Target, an ArpU family transcriptional regulator: MVKTASKVNDFLHNDLKEYLANAGMHKADLSSPQLTPDAVSHSNSNSAEDNIMKIFDYENKCWAVGCAINNCNKINRQILKSSVIKDISDAEQIMNIGYSDRTFYRKKQEALCEFANRIQYWAFKFNTNIEELRVYQSEENCV

Starting minibinder, 64 residues: SFEEVLEVARRRLEKLNPKQRKRLEEIMRELYEKDPDESPYTIVARAKYQLSLELQMPEPFRRN

In silico complex, binder last:
């Protein structure tokens, strides 16, 4: 779905940045489940217990995002990592892969939709909440 | 392995006071023993959630 893909793209480029900042993580930490190089200073807060619980929850959200990306099929995983983690432009990806523009954007839409299909399972598995990213057709006129 | 669970949790344990640290480790061990094949990240994520619930409870209602 075009609407689902647009919503996922916005989420991965905006909300995810918020999650990473609040968790004290970098987007490179999403590439694989390994010991993370923690180059970002953790926030200093006056309310240590409340702050740590927020940090833990944002960290669980980041882990869910990472798992959703890493468990996509190979092609979709590569597109999502290239776009979101490595900041590789669409034009550069098209050049490197050898797709037509139309083929690349169709495959990118599929990758974003696969992410939307997988993210709720990982949010549940890690006991956190992430907004529903799937957009259902014709719901704006539902009765 | 439980050592993998502890490694994933290391930076979280450093942020906690000694009582919270001990409690998180206890929760992680309980979860690990129930399902040793579960991903270390899932075990740590669920343990963090459980500790957060316990820290929100009034003291008279906390139980082991």
């Amino acid at each position: 779905m075009v609407k689902t893909a647009s919503k996922v793209n916005d989420f991965l480029h905006n909300d995810l940045k918020e999650y990473l900042a609040n968790a004290g993580m970098h987007k490179a930490d999403l590439s694989s489940p390994q010991l993370t190089p923690d180059a970002v200073s953790h926030s200093n807060s006056n309310s240590a217990e409340d702050n740590i619980m927020k940090i833990f929850d944002y960290e669980n959200k980041c882990w869910a995002v990472g798992c959703a990306i890493n468990n996509c099929n190979k092609i979709n995983r590569q597109i999502l990592k290239s776009s979101v983690i490595k900041d590789i432009s669409d034009a550069e990806q098209i050049m490197n892969i050898g797709y037509s523009d139309r083929t690349f954007y169709r495959k990118k839409q599929e990758a974003l939709c696969e992410f939307a299909n997988r993210i709720q399972y990982w949010a549940f598995k890690f006991n956190t909440n992430i907004e529903e990213l799937r957009v259902y057709q014709s719901e704006e006129n539902c009765v | 392995s439980f050592e993998e669970v502890l490694e994933v949790a290391r930076r979280r344990l450093e942020k906690l006071n000694p009582k919270q640290r001990k409690r998180l480790e206890e929760i992680m061990r309980e979860l690990y023993e129930k399902d040793p094949d579960e991903s270390p990240y899932t075990i740590v994520a669920r343990a963090k959630y459980q500790l957060s619930l316990e820290l929100q409870m009034p003291e008279p209602f906390r139980r082991n």

The site centred on a target helix bearing hydrophobic M53, F56 and W63 beside polar E59 and N60, with K125, F126 and N127 nearby. The binder met it mainly through helices 1 and 3. All structures were computer models, and effects on binding were predicted from them rather than measured. Swapped residues always belong to the binder, their contact partners to the target.

## Mutant 1: R11E+S52A

R11 hydrogen-bonded to the target's T36 backbone, and S52 rested against M53. Predicted binding was reduced relative to the start, the current lead. No reliable pose emerged to explain why.

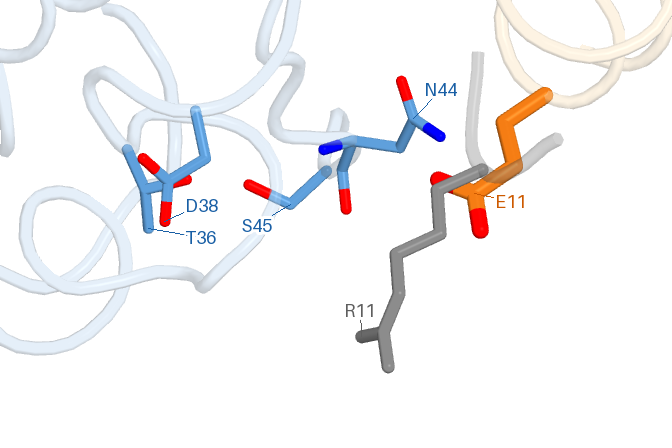
R11E near target T36 and D38, with the old side chain gray, the new one orange and target residues blue. These views use one predicted model apiece and draw its polar contacts as dashes; the text goes by what most predictions agree on, which may be fewer bonds.

## Mutant 2: R12F+N17D

R12 lay against target F56 and W63 and formed a salt bridge with E59; loop residue N17 grazed E49. The pair came out behind in the prediction. Its placement was uncertain, though losing the bridge may have contributed.

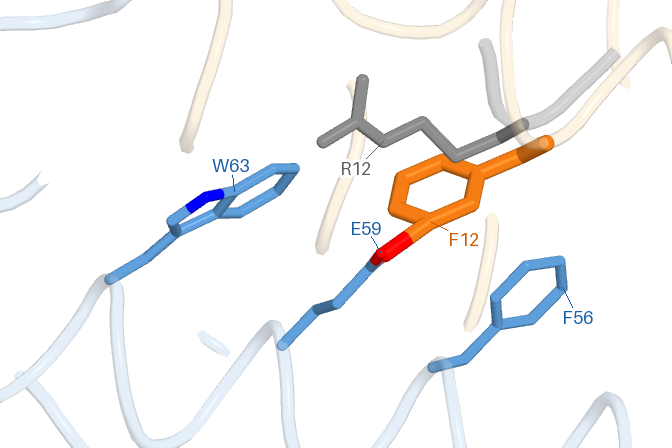
R12F beside target F56, E59 and W63.

## Mutant 3: K15S+T42N

K15 in helix 1 brushed target I52 and I55, while T42 in helix 3 contacted K125 and F126. This mutant was predicted to bind worse. Without a dependable pose, the cause stayed open.

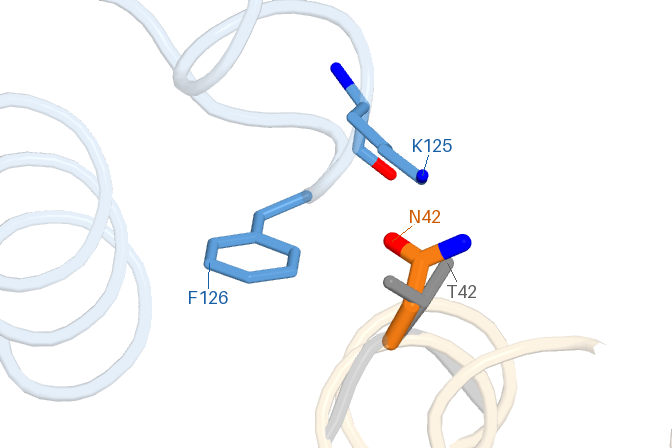
T42N laid onto the earlier pose, by target K125 and F126.

## Mutant 4: Y41F+S52F

Y41 touched target P33 and W63 and hydrogen-bonded to the Q34 backbone; S52 met M53. The prediction put this mutant behind, with no settled pose. Lost hydroxyls or crowding at position 52 were possible causes.

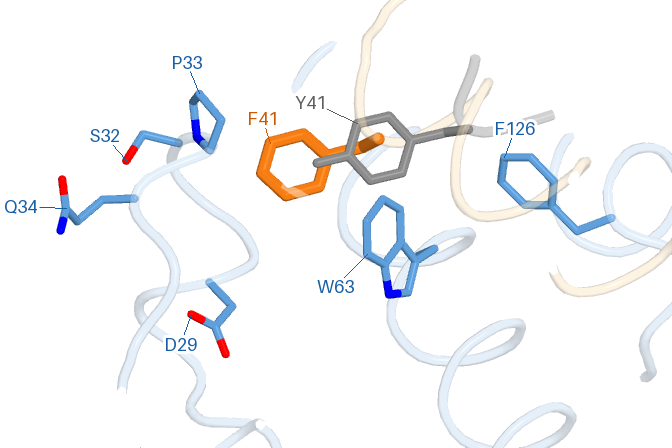
Y41F among target P33, Q34, W63 and F126.

## Mutant 5: K15R+L51F

K15 only skimmed target I52 and I55, and L51 in helix 3 had no consistent partner. Predicted binding was greatly improved, making this the current lead. F51 settled against F56, while R15 grazed the stretch around H42. Binder L24 also reached F56, L16 met I52, and R12 hydrogen-bonded to the A23 backbone. Aromatic packing plausibly helped, although neither swap was tested alone.

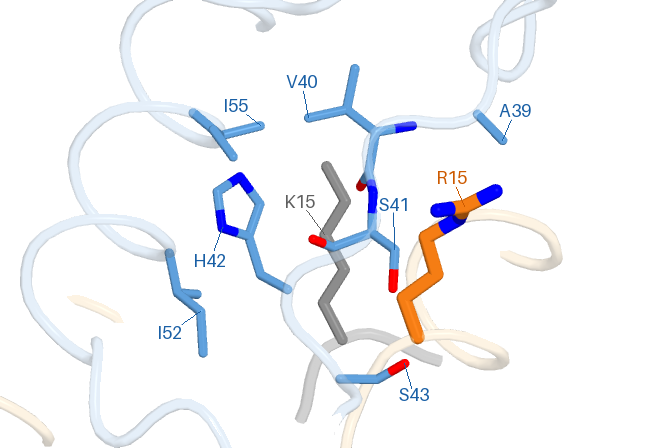
K15R with target A39 to S43, I52 and I55.

## Mutant 6: R46E+K48E

R46 hydrogen-bonded to the target's K125 backbone. K48 lay across F56 and W63, paired with E59 and hydrogen-bonded to N60. The mutant came out far behind in the prediction and could not be placed reliably. A glutamate near target E59 may have been repelled.

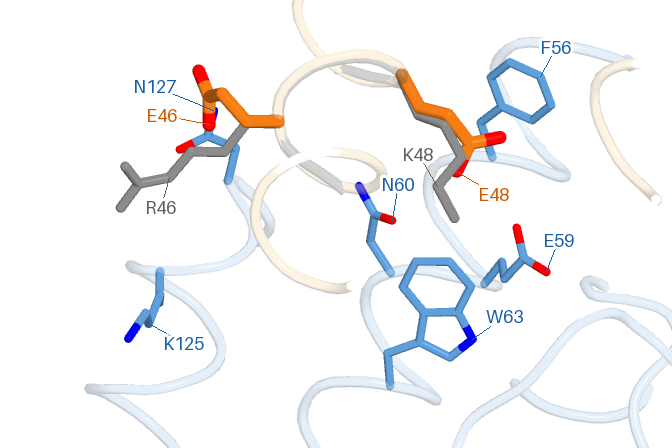
R46E+K48E laid onto the earlier pose, near target F56, E59, N60 and K125.

## Mutant 7: Y41M+R46N

In the current lead, Y41 contacted target P33 and W63, and R46 hydrogen-bonded to the K125 backbone. This pair was predicted to bind better and was carried forward. M41 nestled among Q34, W63, C67 and F126, while N46 hydrogen-bonded to N127. Flexible methionine may have fitted that largely hydrophobic pocket better, but the new hydrogen bond could also have contributed.

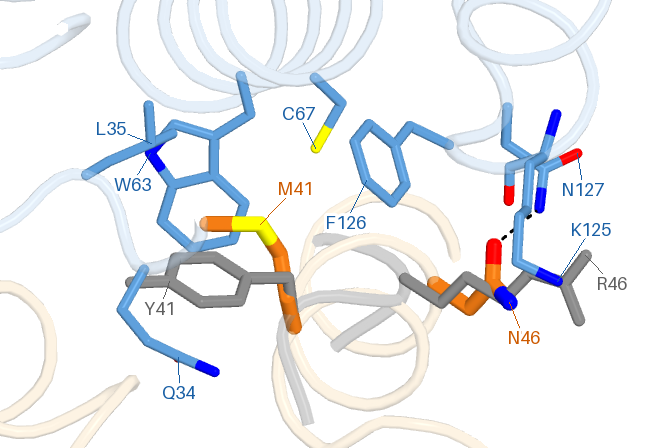
Y41M+R46N with target W63, C67, F126 and N127.

## Mutant 8: R11L+E38Y

R11 had no stable partner at this stage, and loop residue E38 formed a salt bridge with target K125. Predicted binding was reduced. L11 grazed P37 and Y38 found no lasting contact. The lost bridge perhaps outweighed new links from binder N46 to K125 and binder R62 to E49.

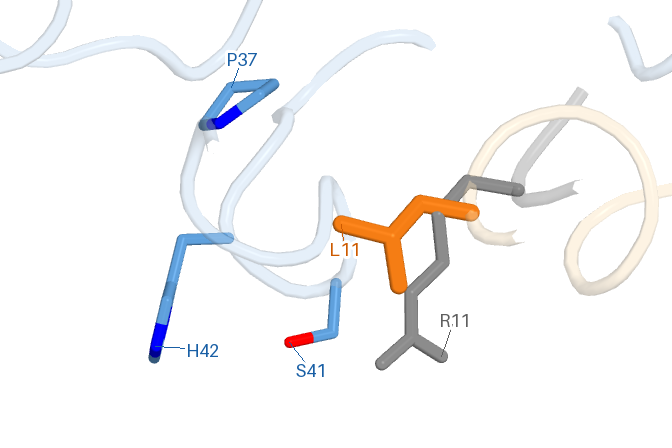
R11L near target P37, S41 and H42.

## Mutant 9: Y49F

Y49 in helix 3 leaned on target N127. Predicted binding was essentially unchanged, and the current lead stayed. F49 kept the contact, suggesting that the hydroxyl added little.

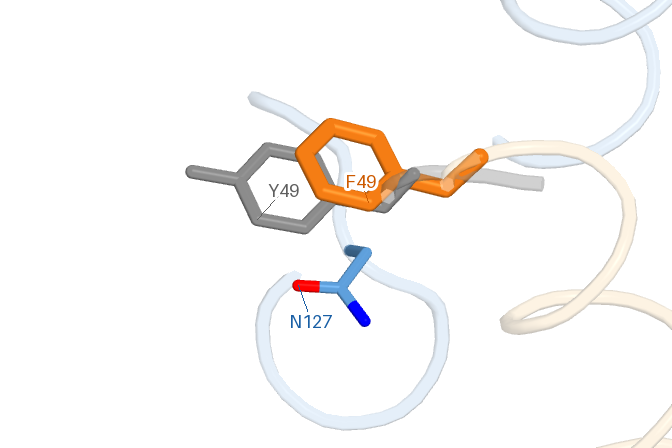
Y49F beside target N127.

## Mutant 10: R12H+M41T

R12 touched target F56 and paired with E59; M41 occupied the pocket by W63 and C67. The mutant came out behind in the prediction. H12 traded the salt bridge for a hydrogen bond, T41 bonded to the P33 backbone but lost Q34 and C67, and binder L16 left I52. Both replacements may have been too short.

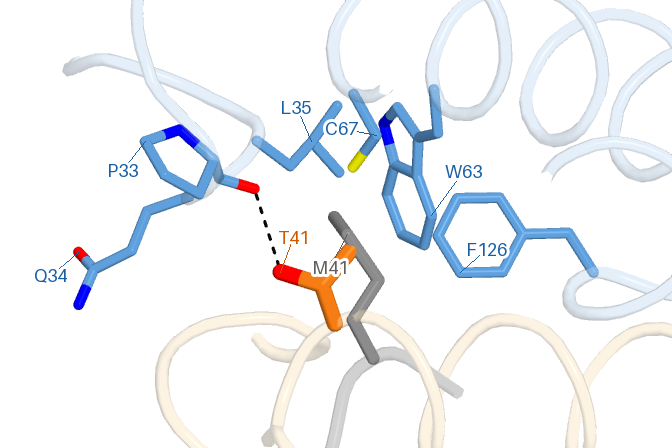
M41T among target P33, W63, C67 and F126.

## Mutant 11: Y49W+S52A

Y49 contacted target N127, and S52 contacted M53. Predicted binding was sharply reduced. Both contacts survived and binder R12 gained W63, but N46 lost its hydrogen bond to N127. The bulky indole might have disturbed it, though the contacts hardly explained so large a drop.

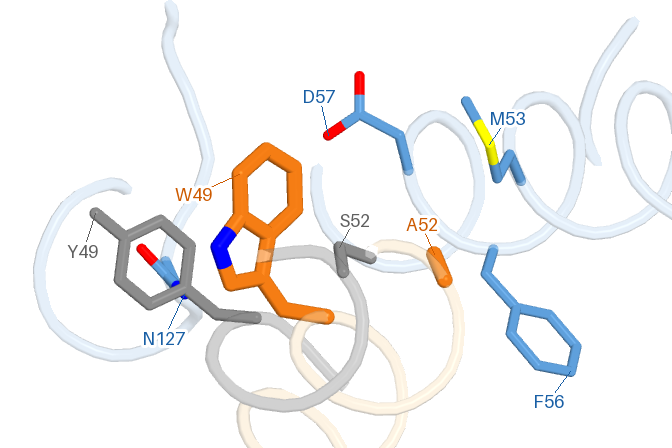
Y49W+S52A with target M53, F56, D57 and N127.

## Mutant 12: T42M+N46K

T42 sat against target K125, and N46 hydrogen-bonded to N127. This pair was predicted to bind far worse. M42 added F126, but K46 brought positive charge close to K125. Binder E38 lost its bridge to K125, V8 its packing against W63, and R12 its packing against E59. Charge repulsion was a plausible contributor.

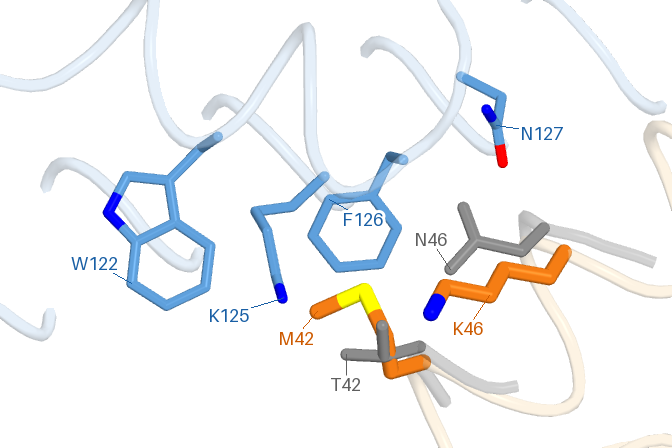
T42M+N46K by target W122, K125, F126 and N127.

## Mutant 13: R12G+F51L

R12 engaged target F56 and E59, while F51 covered I52 and F56. The prediction left this mutant far behind, without a trustworthy pose. Both swaps probably stripped packing from F56, and glycine could also have loosened helix 1.

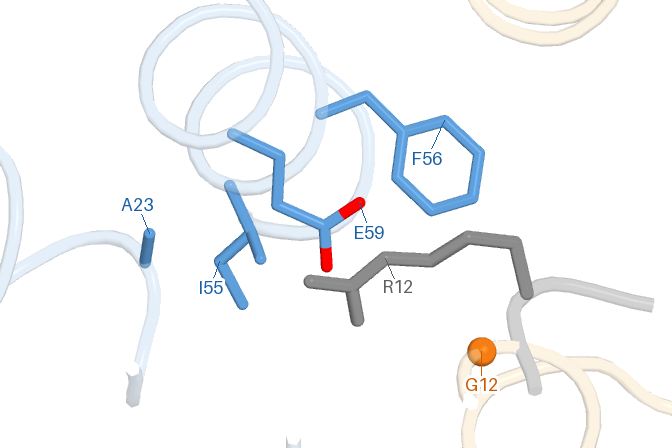
R12G near target A23, I55, F56 and E59.

## Mutant 14: K48A

K48 touched target F56 and W63, with a salt bridge to E59 and a hydrogen bond to N60. The swap came out ahead in the prediction and joined the current lead. A48 kept only F56, but binder R12 gained N60 and W63, and R11 hydrogen-bonded to the A23 backbone. Removing lysine apparently made room for R12 to take over its partners.

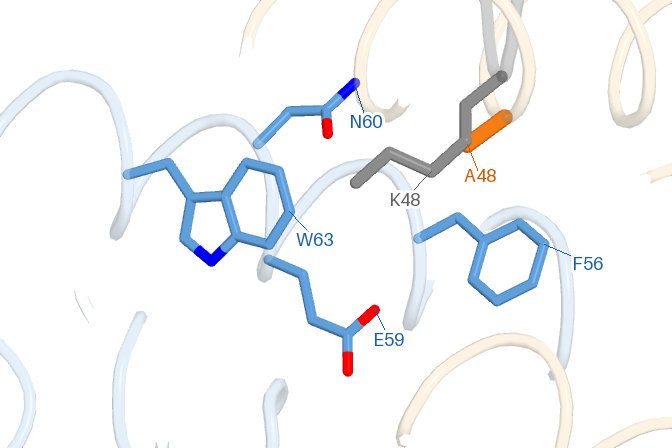
K48A facing target F56, E59, N60 and W63.

## Mutant 15: V44H+S52T

In helix 3, V44 rested on target W63 and S52 on M53. Predicted binding was greatly reduced. T52 added F56 and binder T42 gained F126, but H44 scarcely reached W63. Binder V8 and R12 lost W63 too, and R11 lost A23. A larger, polar ring at position 44 likely disrupted packing around the tryptophan.

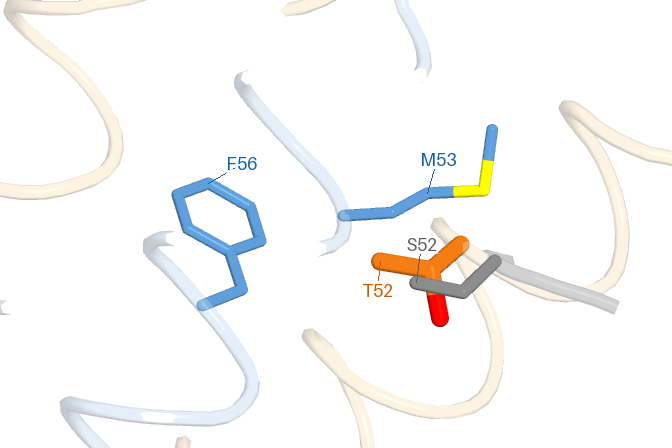
S52T beside target M53 and F56.

## Mutant 16: R12K+F51W

R12 contacted target F56, E59, N60 and W63; F51 lay on F56. The mutant was predicted to bind much worse. K12 kept all but W63, and W51 added E49 and I52. Binder L24 lost F56, while R11 exchanged its A23 and G24 backbone bonds for a bridge to D29. These conservative swaps seemed to have shifted their neighbours.

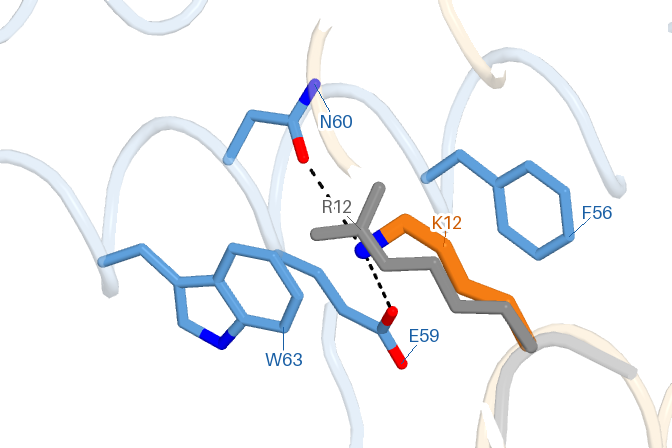
R12K with target F56, E59, N60 and W63.

## Mutant 17: R62K

Loop residue R62 formed a salt bridge with target E49. The swap came out about level in the prediction and was not kept. K62 held no regular contact, so the bridge probably mattered little.

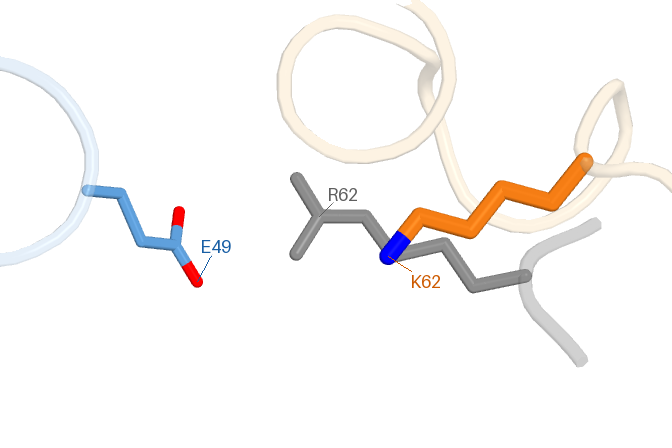
R62K near target E49.

## Mutant 18: V8M+M41L

V8 in helix 1 touched target W63; M41 touched L35, W63, C67 and F126. Predicted binding was about the same, and the current lead stood. M8 kept W63 and L41 kept W63 and F126, while binder R11 lost A23. Hydrophobic cover of the two rings was perhaps sufficient.

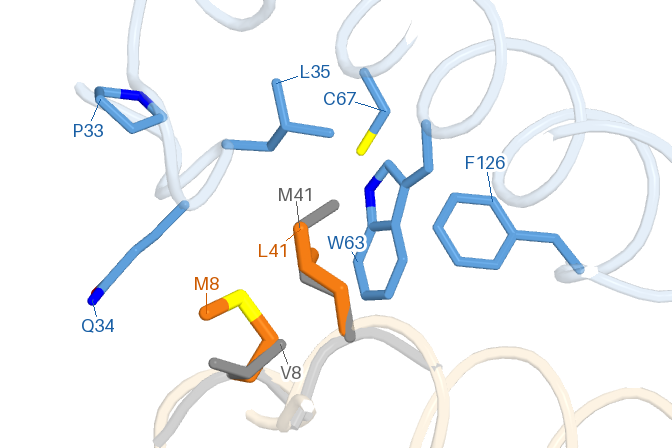
V8M+M41L around target L35, W63, C67 and F126.

## The design and its lessons

The best design was mutant 14, carrying K15R+Y41M+R46N+K48A+L51F. It was predicted to bind far better than the start, with a confidently modelled interface.

Final sequence: SFEEVLEVARRRLERLNPKQRKRLEEIMRELYEKDPDESPMTIVANAAYQFSLELQMPEPFRRN

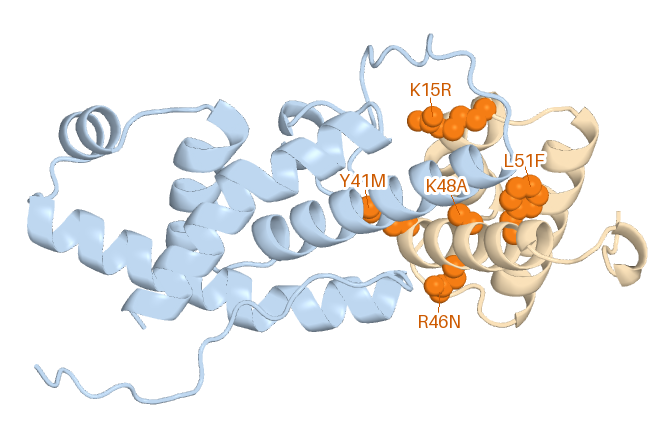
The final complex, with the target pale blue, the binder pale orange and side chains differing from the start as orange spheres.

The predictions favored hydrophobic cover over target F56 and W63. Binder F51, L16, L24 and a small A48 surrounded F56, while V8, M41, V44 and A45 surrounded W63. Position 41 suited methionine, with leucine tolerated alongside V8M, and position 49 accepted tyrosine or phenylalanine.

Among the binder's polar residues, they favored arginine at 12 reaching E59 and N60, with R11 and R15 also pairing with E59 in the final model. Neutral N46 faced N127, acidic E38 faced K125, and small S52 sat against M53.

The predictions argued against replacing binder R12 or S52, and against glutamate at 48, lysine at 46, histidine at 44 or tryptophan at 49 or 51. Each of those warnings came from paired swaps, so the individual costs remained uncertain.